Client: The target is the DAGKc domain of human mitochondrial acylglycerol kinase.

Target sequence: AQVKKATVFLNPAACKGKARTLFEKNAAPILHLSGMDVTIVKTDYEGQAKKLLELMENTDVIIVAGGDGTLQEVVTGVLRRTDEATFSKIPIGFIPLGETSSLSHTLFAESGNKVQHITDATLAIVKGETVPLDVLQIKGEK

Starting minibinder sequence: MLRYRRVEDDFDLEEARRYFRDADRVVAFRLADGDDFGLYLAVFYKNGKPRRFLFIVNAEDDPERLVRRFERILRELASR

Co-folded model of the target and the binder:
């Protein structure tokens, strides 16, 4: 099978600075064992992922490793691309590294712990399981 | 993984209700961005699994009005 290129946007500040360790310990091994060609982009400041997504070159999978704010930046970045119609065909994986009332608590409302949620999310990415993400932009509403 | 699909501008309350009808649990987040306003991310569950995500972006206008509209929809559906 063809080697898939995955670009990971990692917010190391998430989860009180623990996001990098959580990703490296619980998600990265699964991605590597899957045979993906993984590039990790660590964000430095709020809004950076959005700008990077507006300008980045093609990849087979985009992986957001962070909280709902990072996911929002990535989705907005795709929305802002001039080639949105084509670029949006790239699936977006989400590895929940947020701490508080974040997507991680919502997506995995079962009593599982954070490590289990991270590994489950990563396995779903490797298996290619998808869920629709409808994106609605509302302009100047009246 | 999430499969991005742009929703047409003619999205209305009836279409929103269809999302809620196909789900047994819905959770929504209010999001904000300094340059744009991401207003909601809603997750629609069926049988304990996330089946659909809805992301709403309002780039230039009063996002609180949009949020109040969606909150009203959510309250109306929850009262059934």
């Amino acid at each position: 099978a063809q080697v898939k290129k995955a670009t990971v946007f990692l917010n190391p500040a998430a989860c009180k600075g623990k996001a990098r360790t959580l990703f490296e310990k619980n998600a990265a091994p699964i991605l590597h064992l899957s045979g993906m060609d993984v590039t990790i982009v660590k964000t430095d400041y709020e809004g950076q992922a959005k700008k990077l997504l507006e300008l980045m070159e093609n990849t087979d999978v985009i992986i957001v490793a962070g909280g709902d704010g990072t996911l929002q930046e990535v989705v907005t970045g795709v929305l802002r691309r001039t080639d949105e119609a084509t670029f949006s065909k790239i699936p977006i994986g989400f590895i929940p590294l947020g701490e508080t009332s974040s997507l991680s608590h919502t997506l995995f409302a079962e009593s599982g712990n954070k490590v289990q949620h991270i590994t489950d999310a990563t396995l779903a990415i490797v298996k290619g399981e998808t869920v629709p993400l409808d994106v609605l932009q509302i302009k100047g509403e009246k | 993984m999430l499969r991005y699909r742009r929703v047409e501008d003619d999205f209305d309350l009836e279409e929103a209700r269809r999302y809620f009808r196909d789900a047994d649990r819905v959770v929504a987040f209010r999001l904000a961005d300094g340059d744009d306003f991401g207003l909601y991310l809603a997750v629609f569950y069926k049988n304990g699994k996330p089946r659909r995500f809805l992301f709403i972006v309002n780039a230039e206008d009063d996002p609180e009005r949009l949020v109040r509209r969606f909150e009203r929809i959510l309250r109306e559906l929850a009262s059934r």

Consultant: Every structure and binding outcome here is a computational prediction, not a measurement.

Client: Tell me whether F11I, A28G and Y40W leave the binder binding the target better or worse than the starting design.

Consultant: Far better, by prediction, so this becomes the running best. Binder loop residue F11 rests against target L136, whereas I11 makes backbone hydrogen bonds with target Q137 and K139. Binder strand positions 28 and 40 have no lasting target contact before or after. The pose shifts, bringing binder L2 against target F108 and binder Y4 against target L79. Extended backbone pairing may help, but no single substitution can take the credit.

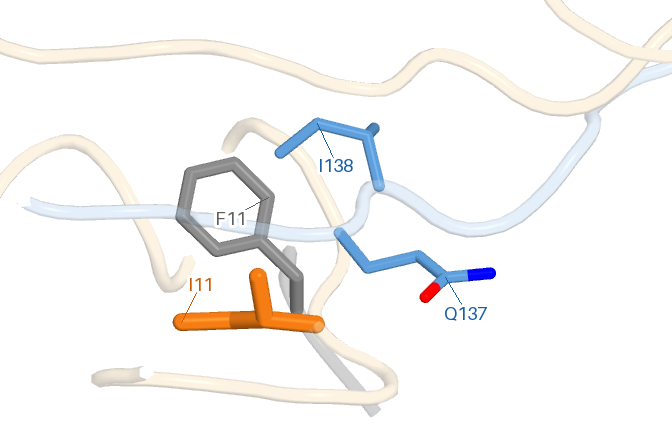
F11I near target Q137 and I138, with the old binder laid onto the new pose, the old side chain gray, the new orange and target residues blue. In every panel, a dashed line is a polar contact in that particular model; a bond that most other predictions lack is treated as absent in the text.

Client: I'm thinking about E8A, V27L and D33R. Worth it?

Consultant: Not for binding; no change is expected, and the running best stays. In the binder's loops, A8 keeps its contact with target L136 and backbone bond to Q137, while position 33 gains a salt bridge to target E46. In the second strand, L27 only grazes target T106, which valine sits against. Gains and losses may cancel.

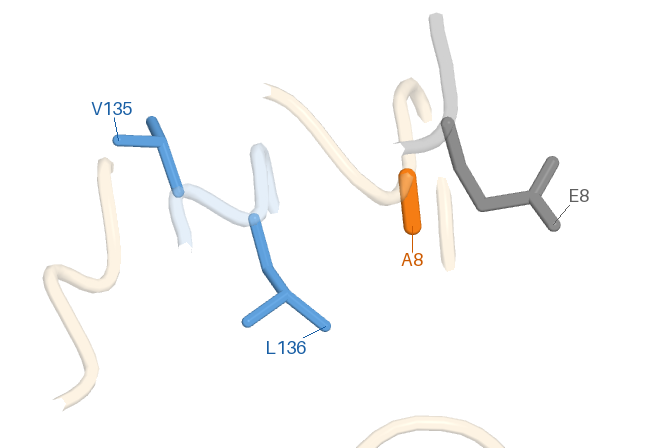
E8A beside target V135 and L136.

Client: With R5W and F55N, does the binder become less sticky toward the target?

Consultant: Yes, far less sticky in the prediction, so both are dropped. In the first strand, binder R5 forms a salt bridge with target D134; in the fourth, F55 lies against target L136 and I138. Tryptophan removes the charge, and asparagine offers those hydrophobic residues a small polar partner. Either could hurt, but the variant has no reliable bound structure to inspect.

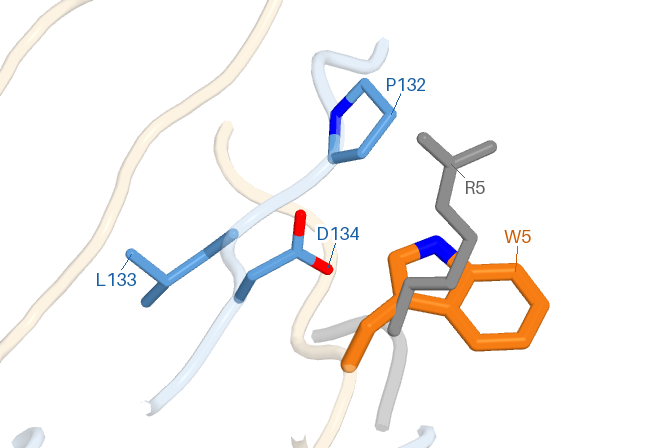
R5W with target P132, L133 and D134.

Client: How do L2V, R3W and E60D affect the thermodynamic favourability of binding?

Consultant: It is predicted to be about unchanged, so the running best stands. In the binder's first strand, V2 still touches target F108 and L133, and W3 keeps the backbone bonds to target V131 and L133 while adding contact with P132. Backbone pairing needs no particular side chain, which may explain the tolerance. Binder loop position 60 only brushes the target either way.

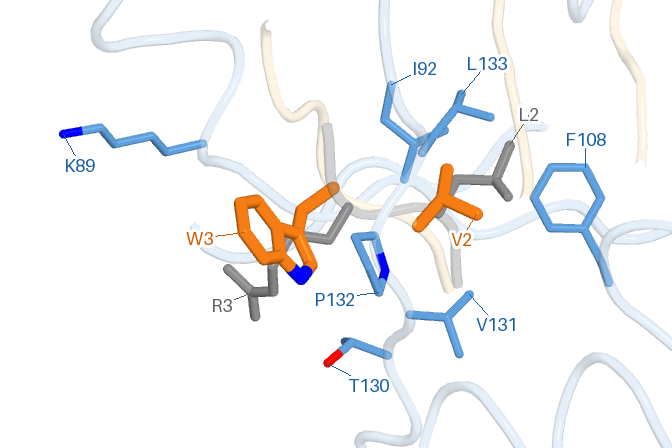
R3W and L2V among target I92, F108, V131, P132 and L133.

Client: Claim: the M1Y, E60H variant is a better binder than the running best. Agree or disagree?

Consultant: Disagree; it is predicted to bind far worse and is discarded. Binder M1 begins the first strand, nestled among target P91, I92, G93, I125, G128 and T130. A rigid tyrosine ring may not fit where flexible methionine does. That seems likelier than an effect at peripheral binder position 60, but the substitutions come together and yield no trustworthy pose.

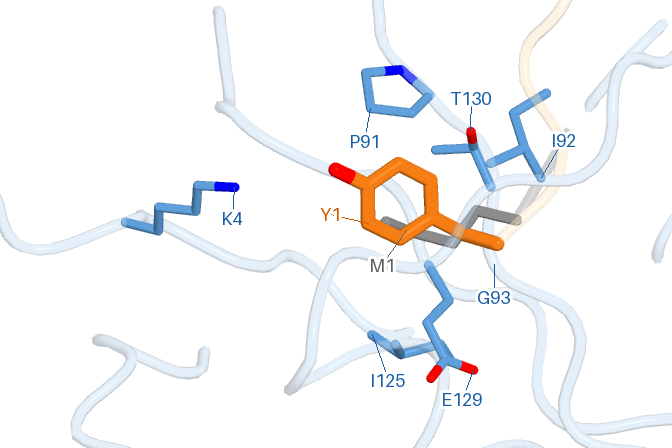
M1Y near target P91, I92, G93, I125 and T130.

Client: Do Y4S, R6I and V27N leave the binder binding the target better or worse than the running best?

Consultant: Far worse, by prediction, and none is kept. In the first strand, binder Y4 covers target L79, I92, L133 and V135, while R6 forms a salt bridge with target E84 and a hydrogen bond with Q137. Serine gives up hydrophobic bulk, and isoleucine cannot make those polar bonds. N27 also replaces a nonpolar neighbour of target T106. With no dependable placement for the variant, these remain possible causes.

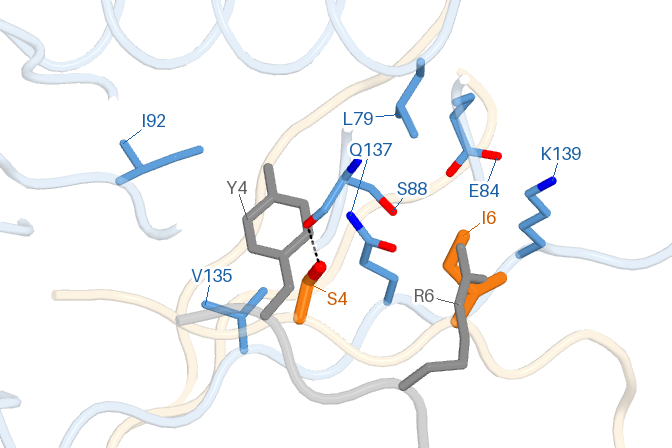
Y4S and R6I with target L79, E84, I92, V135 and Q137.

Client: What about L31M and G38Q? Worth it?

Consultant: Probably, yes. A slight gain in binding is predicted, making this the running best. Binder loop residue L31 touches target Q72 and L103; M31 touches Q72 and V75. Its flexible chain may settle more comfortably against that target helix. Binder position 38, in the third strand, has no persistent target contact either way, though an indirect contribution is possible.

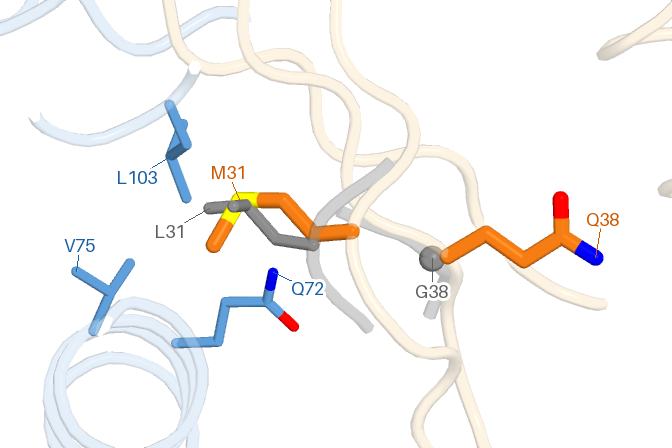
L31M and G38Q with target Q72, V75 and L103.

Client: With V7I, D33R and V57A, does the binder become less sticky?

Consultant: Yes, it is predicted to be far less sticky, so the running best stays. Binder loop residue V7 lies against target D134, D33 has no stable contact, and fourth-strand V57 meets target I138. Alanine may leave too little hydrophobic surface there, while V7I is conservative and D33R appears in an earlier neutral trial. This is only inference, as the variant finds no convincing pose.

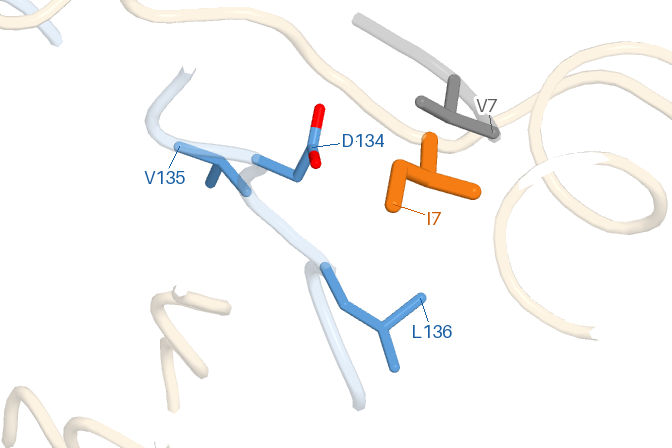
V7I beside target D134, V135 and L136.

Client: How is the favourability of binding affected by L41A, N58E and R69V?

Consultant: It goes down in the prediction, and they are set aside. Shortening binder L41, in the third strand, removes contact with target L103 and L107. In the second helix, R69V loses a salt bridge to target E141. The pose shifts, and fourth-strand E58 gains a salt bridge to target R80 and a hydrogen bond to Q137, apparently too little to compensate.

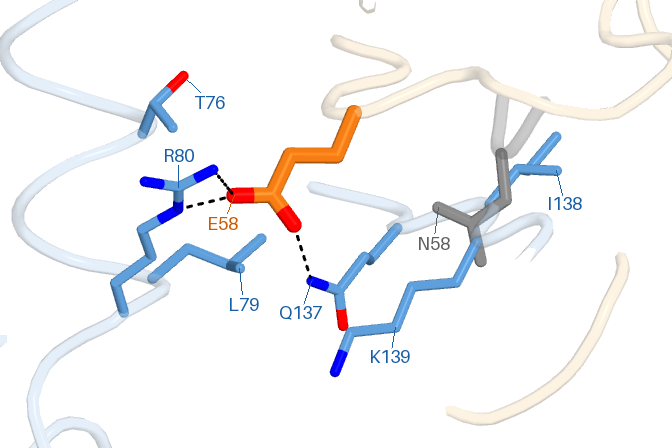
N58E near target T76, R80 and Q137, with the old binder laid onto the new pose.

Client: Claim: M1I, Y4W and R52N improve on the running best. Agree or disagree?

Consultant: Disagree; modelled binding is far worse, so none carries forward. Binder I1 keeps its backbone bonds but no longer presses against target I92, G93 or G128. W4 retains hydrophobic contacts but loses tyrosine's hydrogen bond to the backbone of target V75. Fourth-strand N52 no longer reaches target L107, bonding to P132 instead. A poorer fit at binder position 1 would agree with the M1Y trial, though neither isolates it.

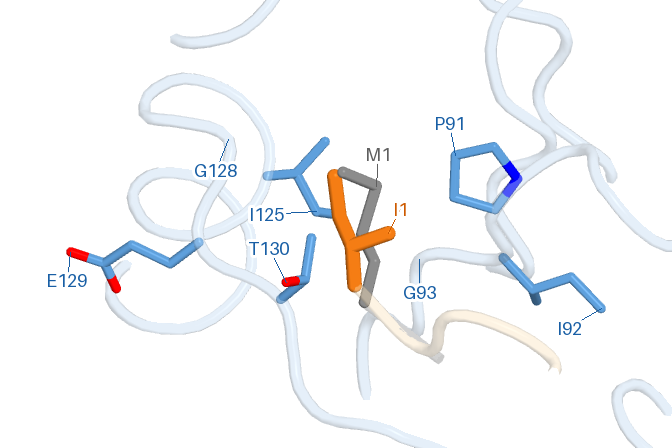
M1I among target P91, I92, G93, I125 and G128.

Client: Tell me whether E8T, F53Y and I56Q leave the binder holding the target more or less tightly than the running best.

Consultant: Less tightly, by prediction; the running best stands. Binder T8 loses the backbone bonds to target V135 and Q137. In the fourth strand, Y53 touches target D134 and L136 just as phenylalanine does. Q56 keeps its backbone pairing but loses contact with target L79 and Q137, and a polar amide probably suits L79 less than isoleucine does.

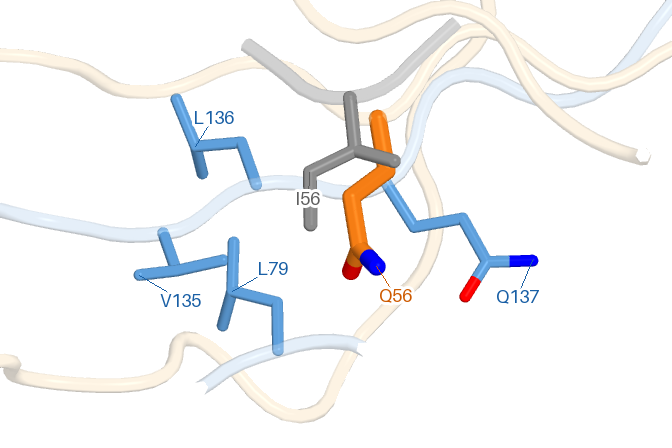
I56Q with target L79, V135, L136 and Q137.

Client: I'm considering just E8A and D33R. Worth it?

Consultant: Not for binding; no change is expected, so neither is adopted. Binder A8 preserves the backbone bonds to target V135 and Q137 and the contact with L136, suggesting that glutamate's charge is dispensable. Binder R33 adds a backbone hydrogen bond to target Q72 without evident benefit.

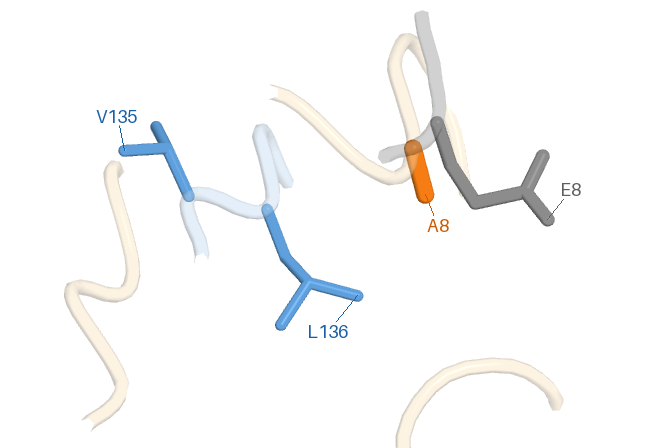
E8A next to target V135 and L136.

Client: With D33R and N58D, is the binder less sticky?

Consultant: No, it is predicted to be about equally sticky, and the running best remains. Binder R33 makes no lasting contact here. Where N58 only skims target Q137 and I138, D58 hydrogen-bonds to the first and pairs with the backbone of the second. The contacts don't explain why that brings no gain.

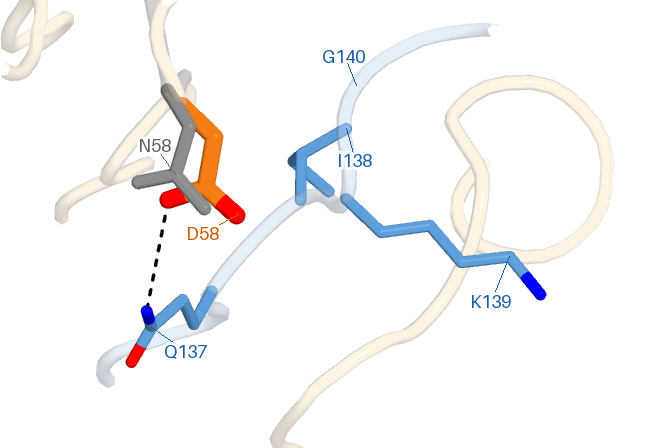
N58D alongside target Q137, I138, K139 and G140.

Client: What do F29H, M31F and D61E do to the favourability of binding?

Consultant: It is essentially unaffected in the prediction, so they are left out. In the binder's second strand, H29 keeps phenylalanine's contacts with target S102, L103 and T106 and adds a hydrogen bond to T106. F31 reaches further, to target L71 and L103. However, binder loop residue E61 sits near target E141, and repulsion between them may offset those additions.

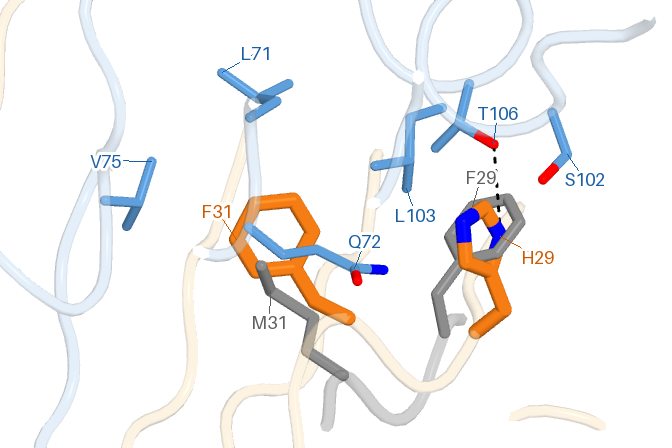
M31F and F29H with target L71, Q72, V75, S102, L103 and T106.

Client: Claim: the Y4L, V7I, F29H variant beats the running best. Agree or disagree?

Consultant: Agree; it is predicted to bind slightly better and becomes the running best. Binder L4 has a smaller footprint than tyrosine but stays hydrophobic, against target L133 and V135. I7 adds contact with target L136, which makes V7I a less likely cause of its earlier trial's setback. H29 again hydrogen-bonds to target T106. Their contributions cannot be separated.

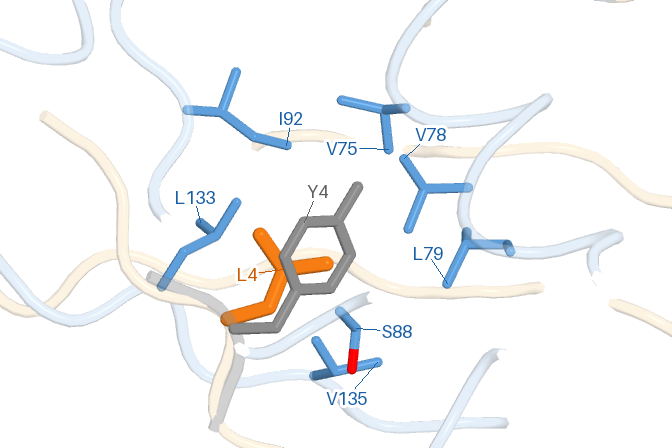
Y4L among target V75, L79, I92, L133 and V135.

Client: With E8A, N58D and R69V, does the binder bind the target better or worse than the running best?

Consultant: Neither; predicted binding looks about equal, and the running best stays. Binder A8 keeps only its backbone bond to target Q137, D58 loses the pairing with target I138, and V69 loses contact with target E141. These contacts seem expendable here, which points toward L41A or N58E in the earlier trial containing R69V, although the background differs.

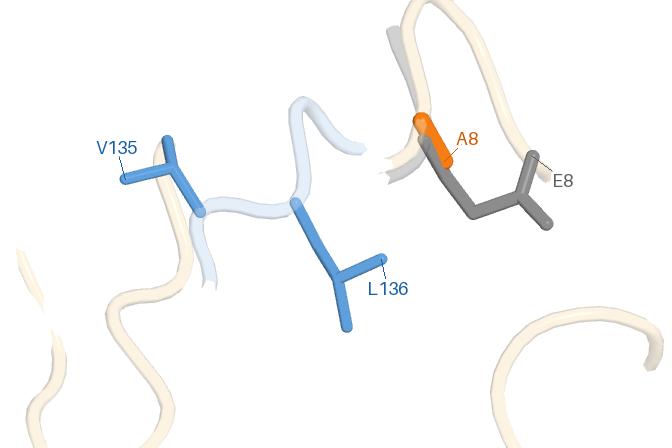
E8A shown with target V135 and L136.

Client: Which design is best overall?

Consultant: The one carrying F11I, A28G, Y40W, L31M, G38Q, Y4L, V7I and F29H. It is predicted to bind far better than the start, with moderate confidence in its modelled interface.

Final sequence: MLRLRRIEDDIDLEEARRYFRDADRVVGHRMADGDDFQLWLAVFYKNGKPRRFLFIVNAEDDPERLVRRFERILRELASR

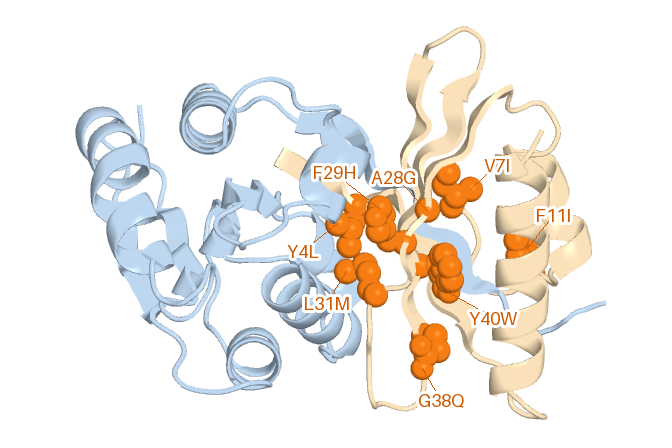
The whole final complex, with the target pale blue, the binder pale orange and side chains that differ from the start as orange spheres.

Client: What does this target want from a binder?

Consultant: The predictions favour backbone pairing along target E129 to E141, supplied by the binder's first strand, the stretch after it and the fourth strand. Around that, they favour methionine at binder position 1, beside target I92 and I125, and hydrophobic side chains at 2, 4, 7, 31, 41, 55 and 56, facing target residues such as L79, L103, L133, L136 and I138. Binder R5 and R6 complement target D134 and E84, and histidine at 29 suits target T106.

They disfavour variants that replace binder M1 with a ring or branched chain, remove those arginines, shrink 41 or 57 to alanine, or put small or amide-bearing polar residues at 4, 55 or 56. Each warning comes from combined substitutions, so individual blame is uncertain. Extra polar contacts at binder positions 33 and 58 bring no predicted gain.